Side-chain swaps in a nanobody directed at a Nocardia protein

The target was a phage integrase SAM-like domain-containing protein from Nocardia, possibly a single domain of it.

Target sequence: MAGLIDRVGIDEALKVVETEQEAEFGTVLLVEWLTKYVNSLTGVQDDGRRKYLAYIRNDIIPFFGERAPLDAVTQDTDAAWIVYLQQDKGNAPKTISDKHAILSAMLRAAVEQRPVPLLPYNPCAGMRLPRHDWA

Starting nanobody, numbered sequentially along the chain: QVQLVESGGGLVQAGGSLRLSCAASRSISNFIYIGWYRQAPGKQRELVADIYNNGITFYADSVKGRFTIARDNAKNTAYLQMNSLKPEDTAVYYCNAKDPGDSGRDLWGQGTQVTVSS

The two are predicted to dock like this:
């Protein structure tokens, strides 16, 4: 009896620990991280900073949601965001490329955070973007 | 075209429980989020709860500890379990979701009335 009860309790404790570890990748809100990143940039002129904050407010967060965790951005949702920029927002390929580069840079910085990364990988890396060649 | 259909509303006494369902006309597994807003007469629509594609949930302070949101991807359905209901919870409850495969539009249900009598 005691061995079975101990075994069951141990298994539940392990499940709780694993759940908490998994949840820590995404407890940071996308909007909070992106805004912090842009405000912490050095060497960026005020015009550039305002432009990046506008991308967050007008292009990124309306798609992903104000309460989105960082890991709501996946390869699939990133690809859908590119389609959103192209089709719903009517952005030209260069504008899409500029906006995507900033999102990718902000998420790479999250991957590079220490002592613990905020993301395990950059979901935007290697994403194929609309071309400028306007066929 | 994706549709959201709410069910499970009704009249209940204070302290009672209700379970709302939101059935989608296609798979919800790729939805960025699915959740619930509510609107009482004369008030602004407010977030009640949502659940994101990574399983993280958010709750309004007024419902924490009483309401639980869940999604069942196999049934294409999200659920809101509402316990310890109060008259202040009386509202029309709207299902809301973000389907990235549908041009990233927010999806809204038609709403279901929840009435909590004292």

All structures and binding outcomes here were computed, and none was measured.

With Y52W and N54M, both in CDR2, the first mutant was predicted to rank below the starting binder. The swaps enlarged an aromatic ring and replaced a polar amide with a flexible, nonpolar chain. Neither design had a reliable pose, so contacts could not explain the difference.

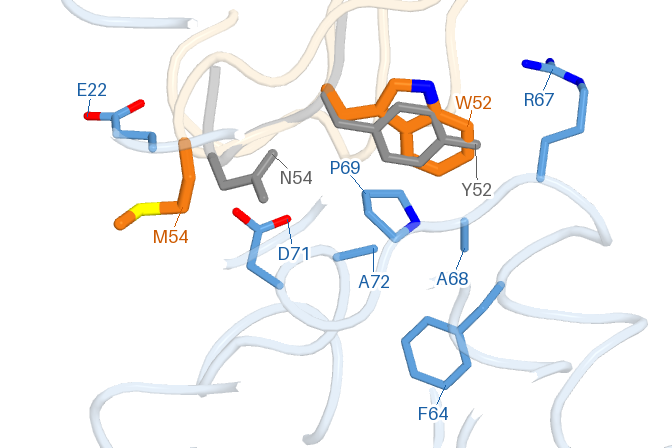
Y52W and N54M near target R67, P69 and D71, with the old binder laid onto the new pose (old side chains gray, new ones orange, target residues blue). Here and below, any dashes link polar atoms that lie close in one sampled model; the text follows the consensus of the predictions, so the two can differ.

Introducing Y52W with G104V, which added a branched side chain to CDR3, was expected to lower binding. The binding mode again remained uncertain. Both mutants so far contained W52, but neither tested it alone.

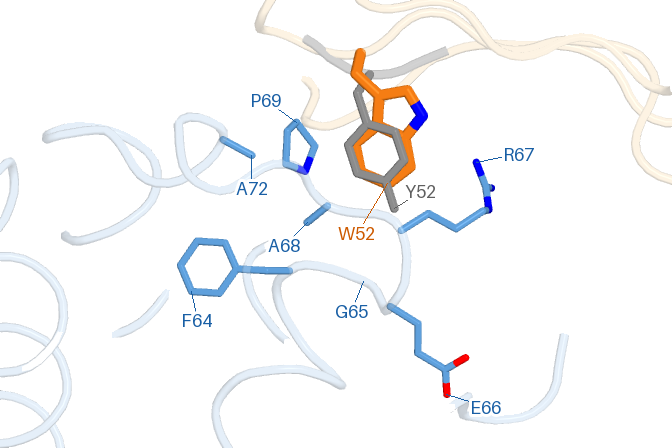
Y52W near target F64, R67, A68 and P69.

For the N53Q and N54R mutant, predicted binding strength stayed about the same. Lengthening one CDR2 amide and giving its neighbour a positive charge produced no dependable pose, and the starting sequence was retained.

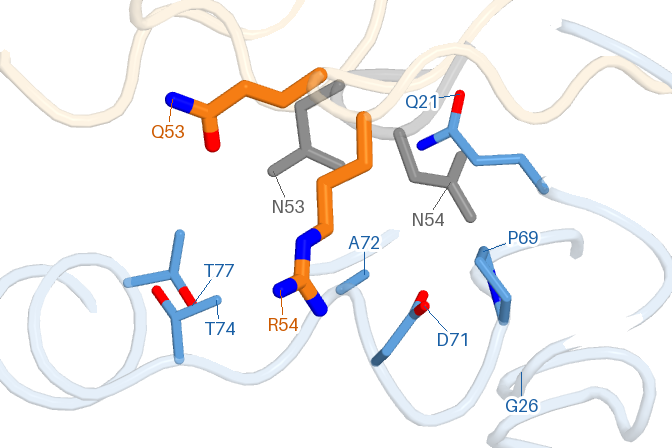
N53Q and N54R near target P69, D71, A72 and T74.

The mutant carrying I56V and K98D was classed as affinity-reducing in the model. It shortened a nonpolar CDR2 side chain and reversed a CDR3 charge. With the placement still unresolved, no interaction could be blamed.

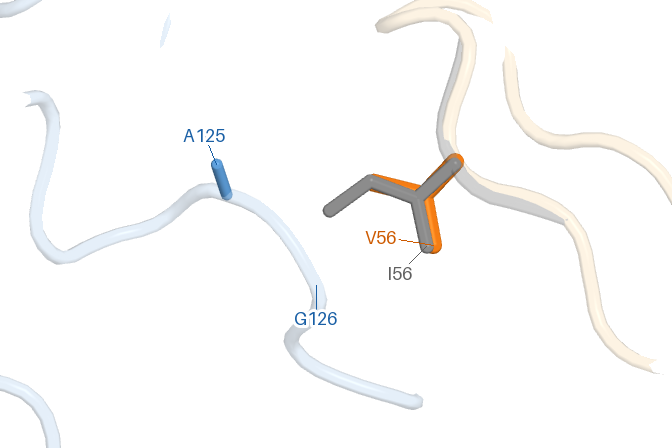
I56V with target A125 and G126, the old binder laid onto the new pose.

With N54M and I56T, the binder was predicted to rank far above the starting design. A well-defined pose emerged, in which the binder's M54 lay against target D71 and T74, and its T56 against target P69. Methionine can mould itself to the carbon atoms of polar residues, while threonine offers a methyl group to a proline ring and is more comfortable near water than isoleucine. M54 had not sufficed alongside W52, so T56 or the combination may have mattered. Both swaps were kept, making this the best design so far.

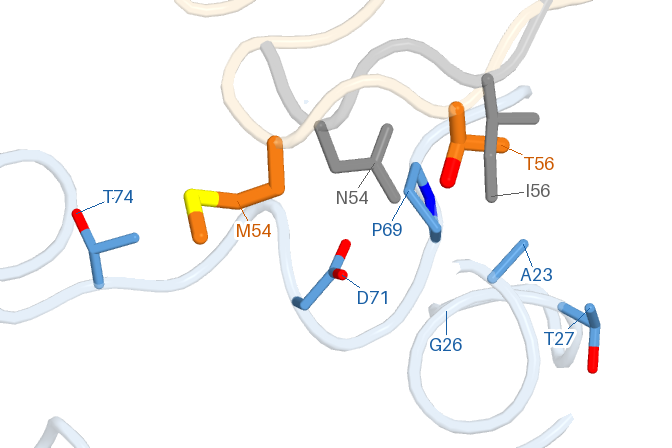
N54M and I56T beside target P69, D71 and T74.

Introducing M54S in CDR2 and K98R in CDR3 lowered predicted binding relative to the best design so far. The binder's S54 still touched target D71 and hydrogen-bonded to it, but lost methionine's contact with target T74. Its R98 preserved lysine's packing on target F63 and added hydrogen bonds to the backbone of target P62 and F63. The reduced reach at position 54 plausibly outweighed these new bonds, although the swaps were not separated.

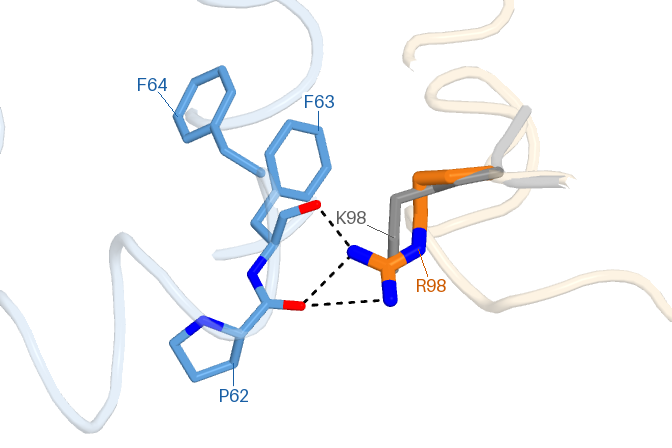
K98R beside target P62, F63 and F64.

For the mutant with Y33L in CDR1 and Y52I in CDR2, predicted binding strength fell sharply. The model could no longer place the binder with confidence. The binder's Y33 had only grazed target F64 and G65, whereas its Y52 had covered target R67, A68, P69 and A72 and hydrogen-bonded to the backbone of target F64 and A68. Losing that broad ring seemed the likelier cause.

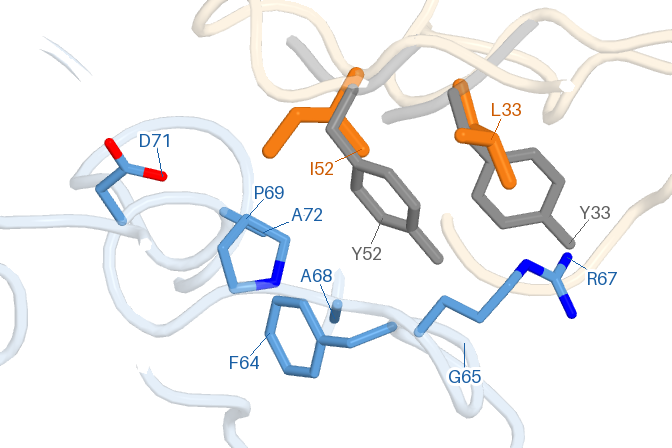
Y33L and Y52I near target F64, G65 and R67 to P69, with the mutant laid onto the earlier design's pose.

The M54N and T56S mutant was also computed to be affinity-reducing. The restored N54 of the binder touched target P69 and D71 and hydrogen-bonded to D71, but did not reach target T74. Lacking threonine's methyl group, S56 only brushed target G26 and P69, and the binder's P100 lost its contact with target A80. For a second time, a hydrogen bond to target D71 apparently failed to make up for lost packing.

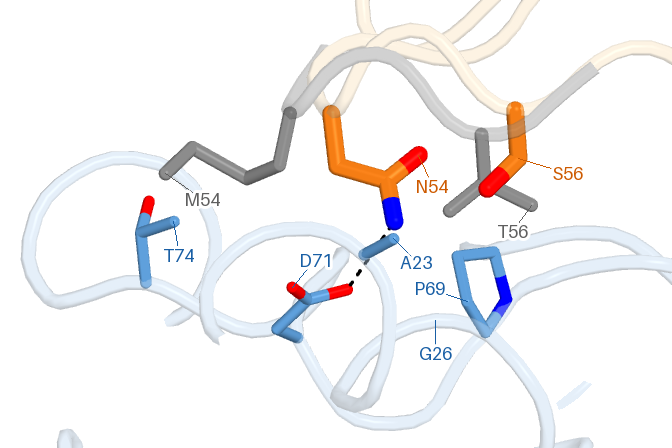
M54N and T56S near target G26, P69, D71 and T74.

With I32R in CDR1 and Y52F, the binder was predicted to rank far below the best design so far. No reliable pose remained. The binder's I32 had rested on target F63 and T77, a largely nonpolar site where a long, charged arginine could be hard to accommodate. F52 kept the ring but lacked tyrosine's hydrogen-bonding hydroxyl. Either change, or both, could have been responsible.

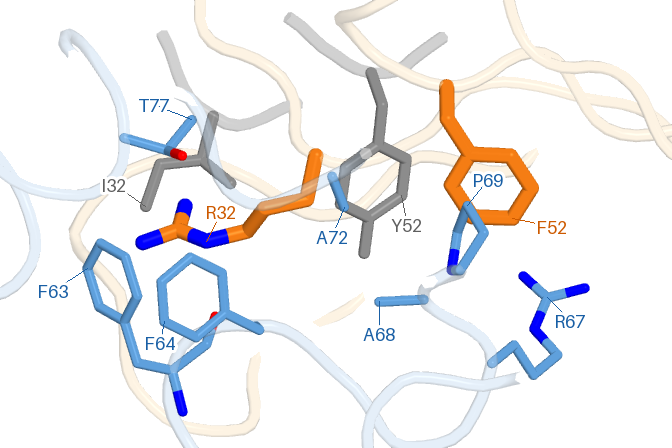
I32R and Y52F near target F63, F64, P69 and T77.

Introducing Y52G and T56Y was expected to weaken binding greatly. The pose again became uncertain. Glycine left no side chain to cover target R67, A68, P69 and A72, and tyrosine was much bulkier than the threonine that had fitted against target P69. Moving the aromatic bulk along CDR2 apparently could not preserve the fit.

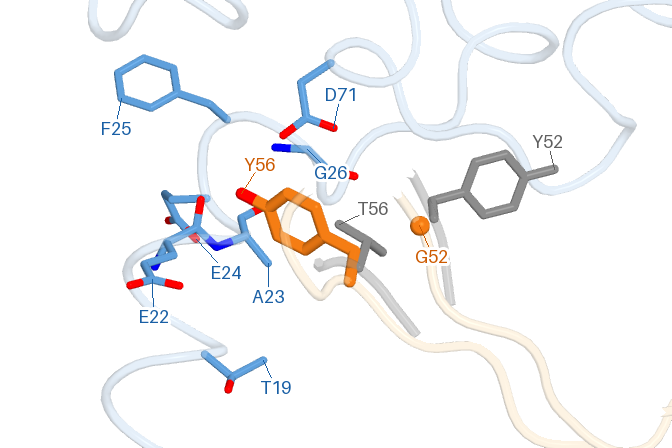
Y52G and T56Y near target E22, A23, G26 and D71, with the mutant laid onto the earlier design's pose.

For the mutant combining Y52W with S103G in CDR3, predicted binding strength grew. The binder's W52 covered the same four target residues as tyrosine, without the backbone hydrogen bonds, suggesting that a larger ring could do without them. S103 had lightly touched target Y84 and D88, and G103 did likewise while also grazing target F63. The binder's K98 gained packing on target F64, while its F58 and P100 lost contact with target R67 and A80, respectively. W52 had appeared in two weaker mutants of the starting sequence, so its value may have depended on the other swaps present. This mutant became the best design so far.

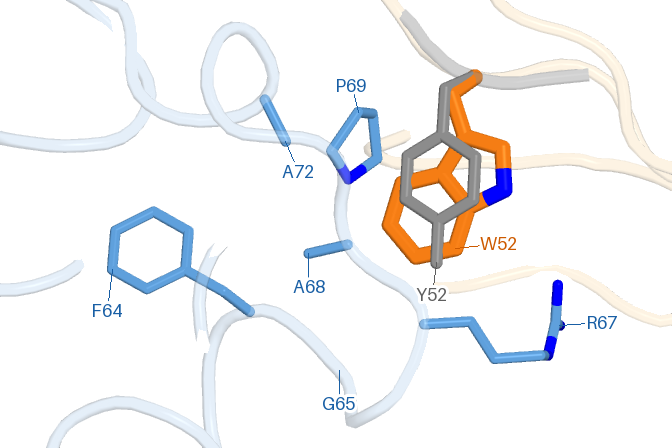
Y52W beside target R67, A68, P69 and A72, with the old binder laid onto the new pose.

The mutant with F58G in CDR2 and G103L was classed as roughly affinity-neutral in the model. The binder's F58 had leaned on target L29, and glycine made no lasting contact. L103 turned glycine's glancing contacts into packing on target Y84 and D88, and the binder's K98 met target F63 as the pose shifted. A gain in one loop may have offset a loss in the other. Neither swap was kept.

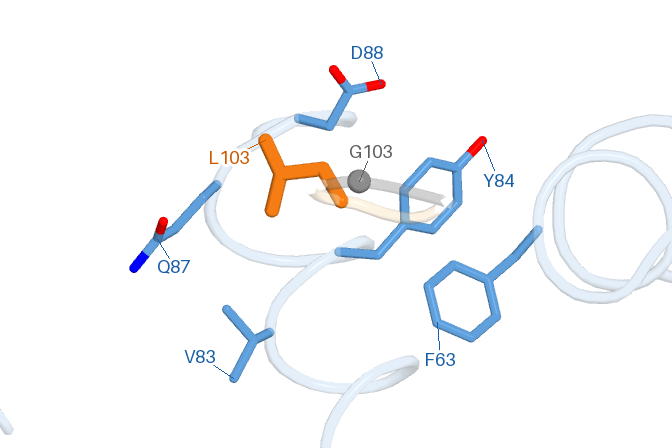
G103L beside target F63, Y84 and D88.

With I32V and F58I, the binder was predicted to rank far below the best design so far. These modest swaps left it without a trustworthy pose. The binder's I32 had been only loosely touching target F63, F64, A72 and T77, and removing the F58 ring from target L29 had been tolerated alongside L103. The contacts did not explain so large a loss.

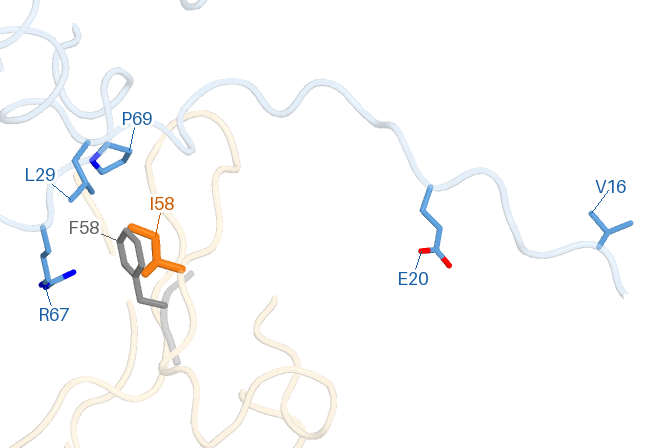
F58I near target L29, R67 and P69.

Introducing D50M and N53L in CDR2 lowered predicted binding sharply. The binder's D50 had formed a salt bridge with target R67, whereas M50 found no stable partner. N53 had packed on target A72 and hydrogen-bonded to its backbone, whereas L53 merely skimmed target T74 and T77. In the shifted pose, the binder's I32 gained packing on target F64 and T77, and its Y33 on target F64, but its F58 and K98 lost target L29 and F64, respectively. The two polar interactions had probably helped hold CDR2 in register.

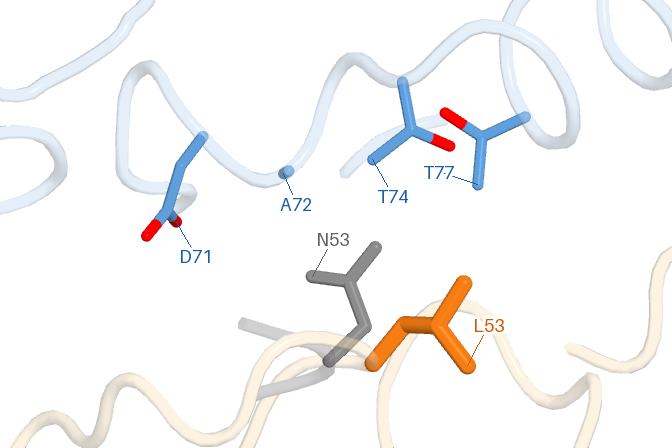
N53L near target A72, T74 and T77.

For the K98R and G104V mutant, predicted binding strength increased. The pose shifted, and the binder's R98 exchanged lysine's packing on target F64 for hydrogen bonds to the backbone of target P62 and F63. Where G104 had hardly touched those two residues, V104 packed on both and on target Y84. Arginine suits exposed backbone carbonyls, and valine suits a patch of nonpolar rings. Each swap had earlier appeared in a weaker mutant with a different partner, so the benefit could not be assigned to either alone. Both were kept.

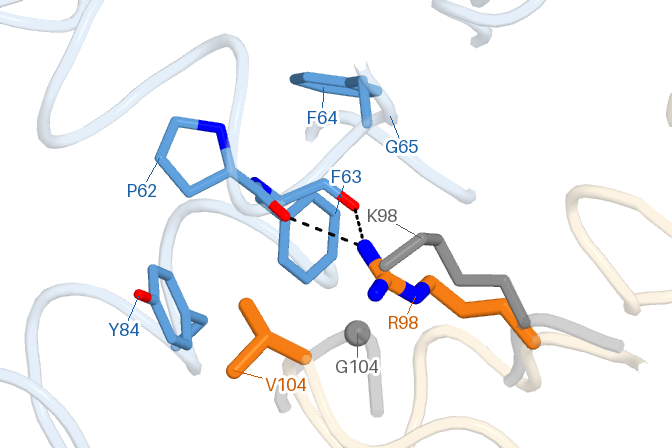
K98R and G104V beside target P62, F63 and Y84.

The best design overall carried Y52W, N54M, I56T, K98R, S103G and G104V. It had a confidently modelled interface and was predicted to bind far better than the starting nanobody.

Final sequence: QVQLVESGGGLVQAGGSLRLSCAASRSISNFIYIGWYRQAPGKQRELVADIWNMGTTFYADSVKGRFTIARDNAKNTAYLQMNSLKPEDTAVYYCNARDPGDGVRDLWGQGTQVTVSS

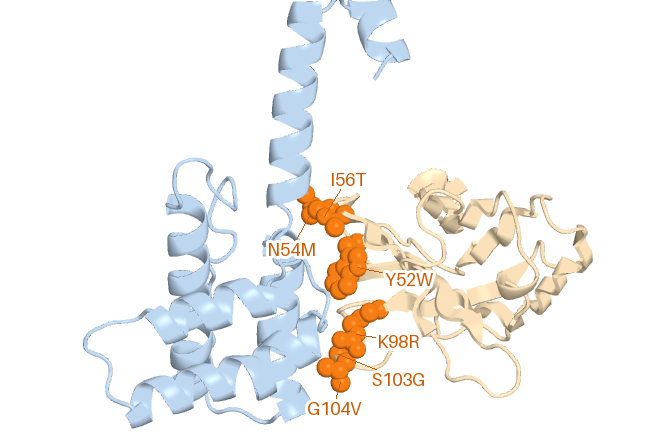
The final complex, with the target pale blue, the binder pale orange and side chains that differ from the start as orange spheres.

The predictions favored a binder that engaged two neighbouring surfaces of this target. Along the target stretch from R67 to T74, they favored a large aromatic at binder position 52, a long nonpolar chain at 54 and a compact threonine at 56. Polar anchors accompanied this packing: the binder's D50 paired with target R67, and its N53 bonded to the backbone of target A72. The binder's framework Y37 hydrogen-bonded to target R67 and its L47 packed on the same residue, while its F58 rested on target L29 and P69. On the helical surface around target P62, F63, A80 and Y84, the predictions favored a hydrogen-bond donor at binder position 98 together with small nonpolar side chains, P100 and V104.

They disfavored mutants that removed the ring at binder position 52, put short polar residues at 54, replaced I32, or made positions 50 and 53 nonpolar. Because every swap was tested in a pair, these preferences applied most securely to the combinations tried.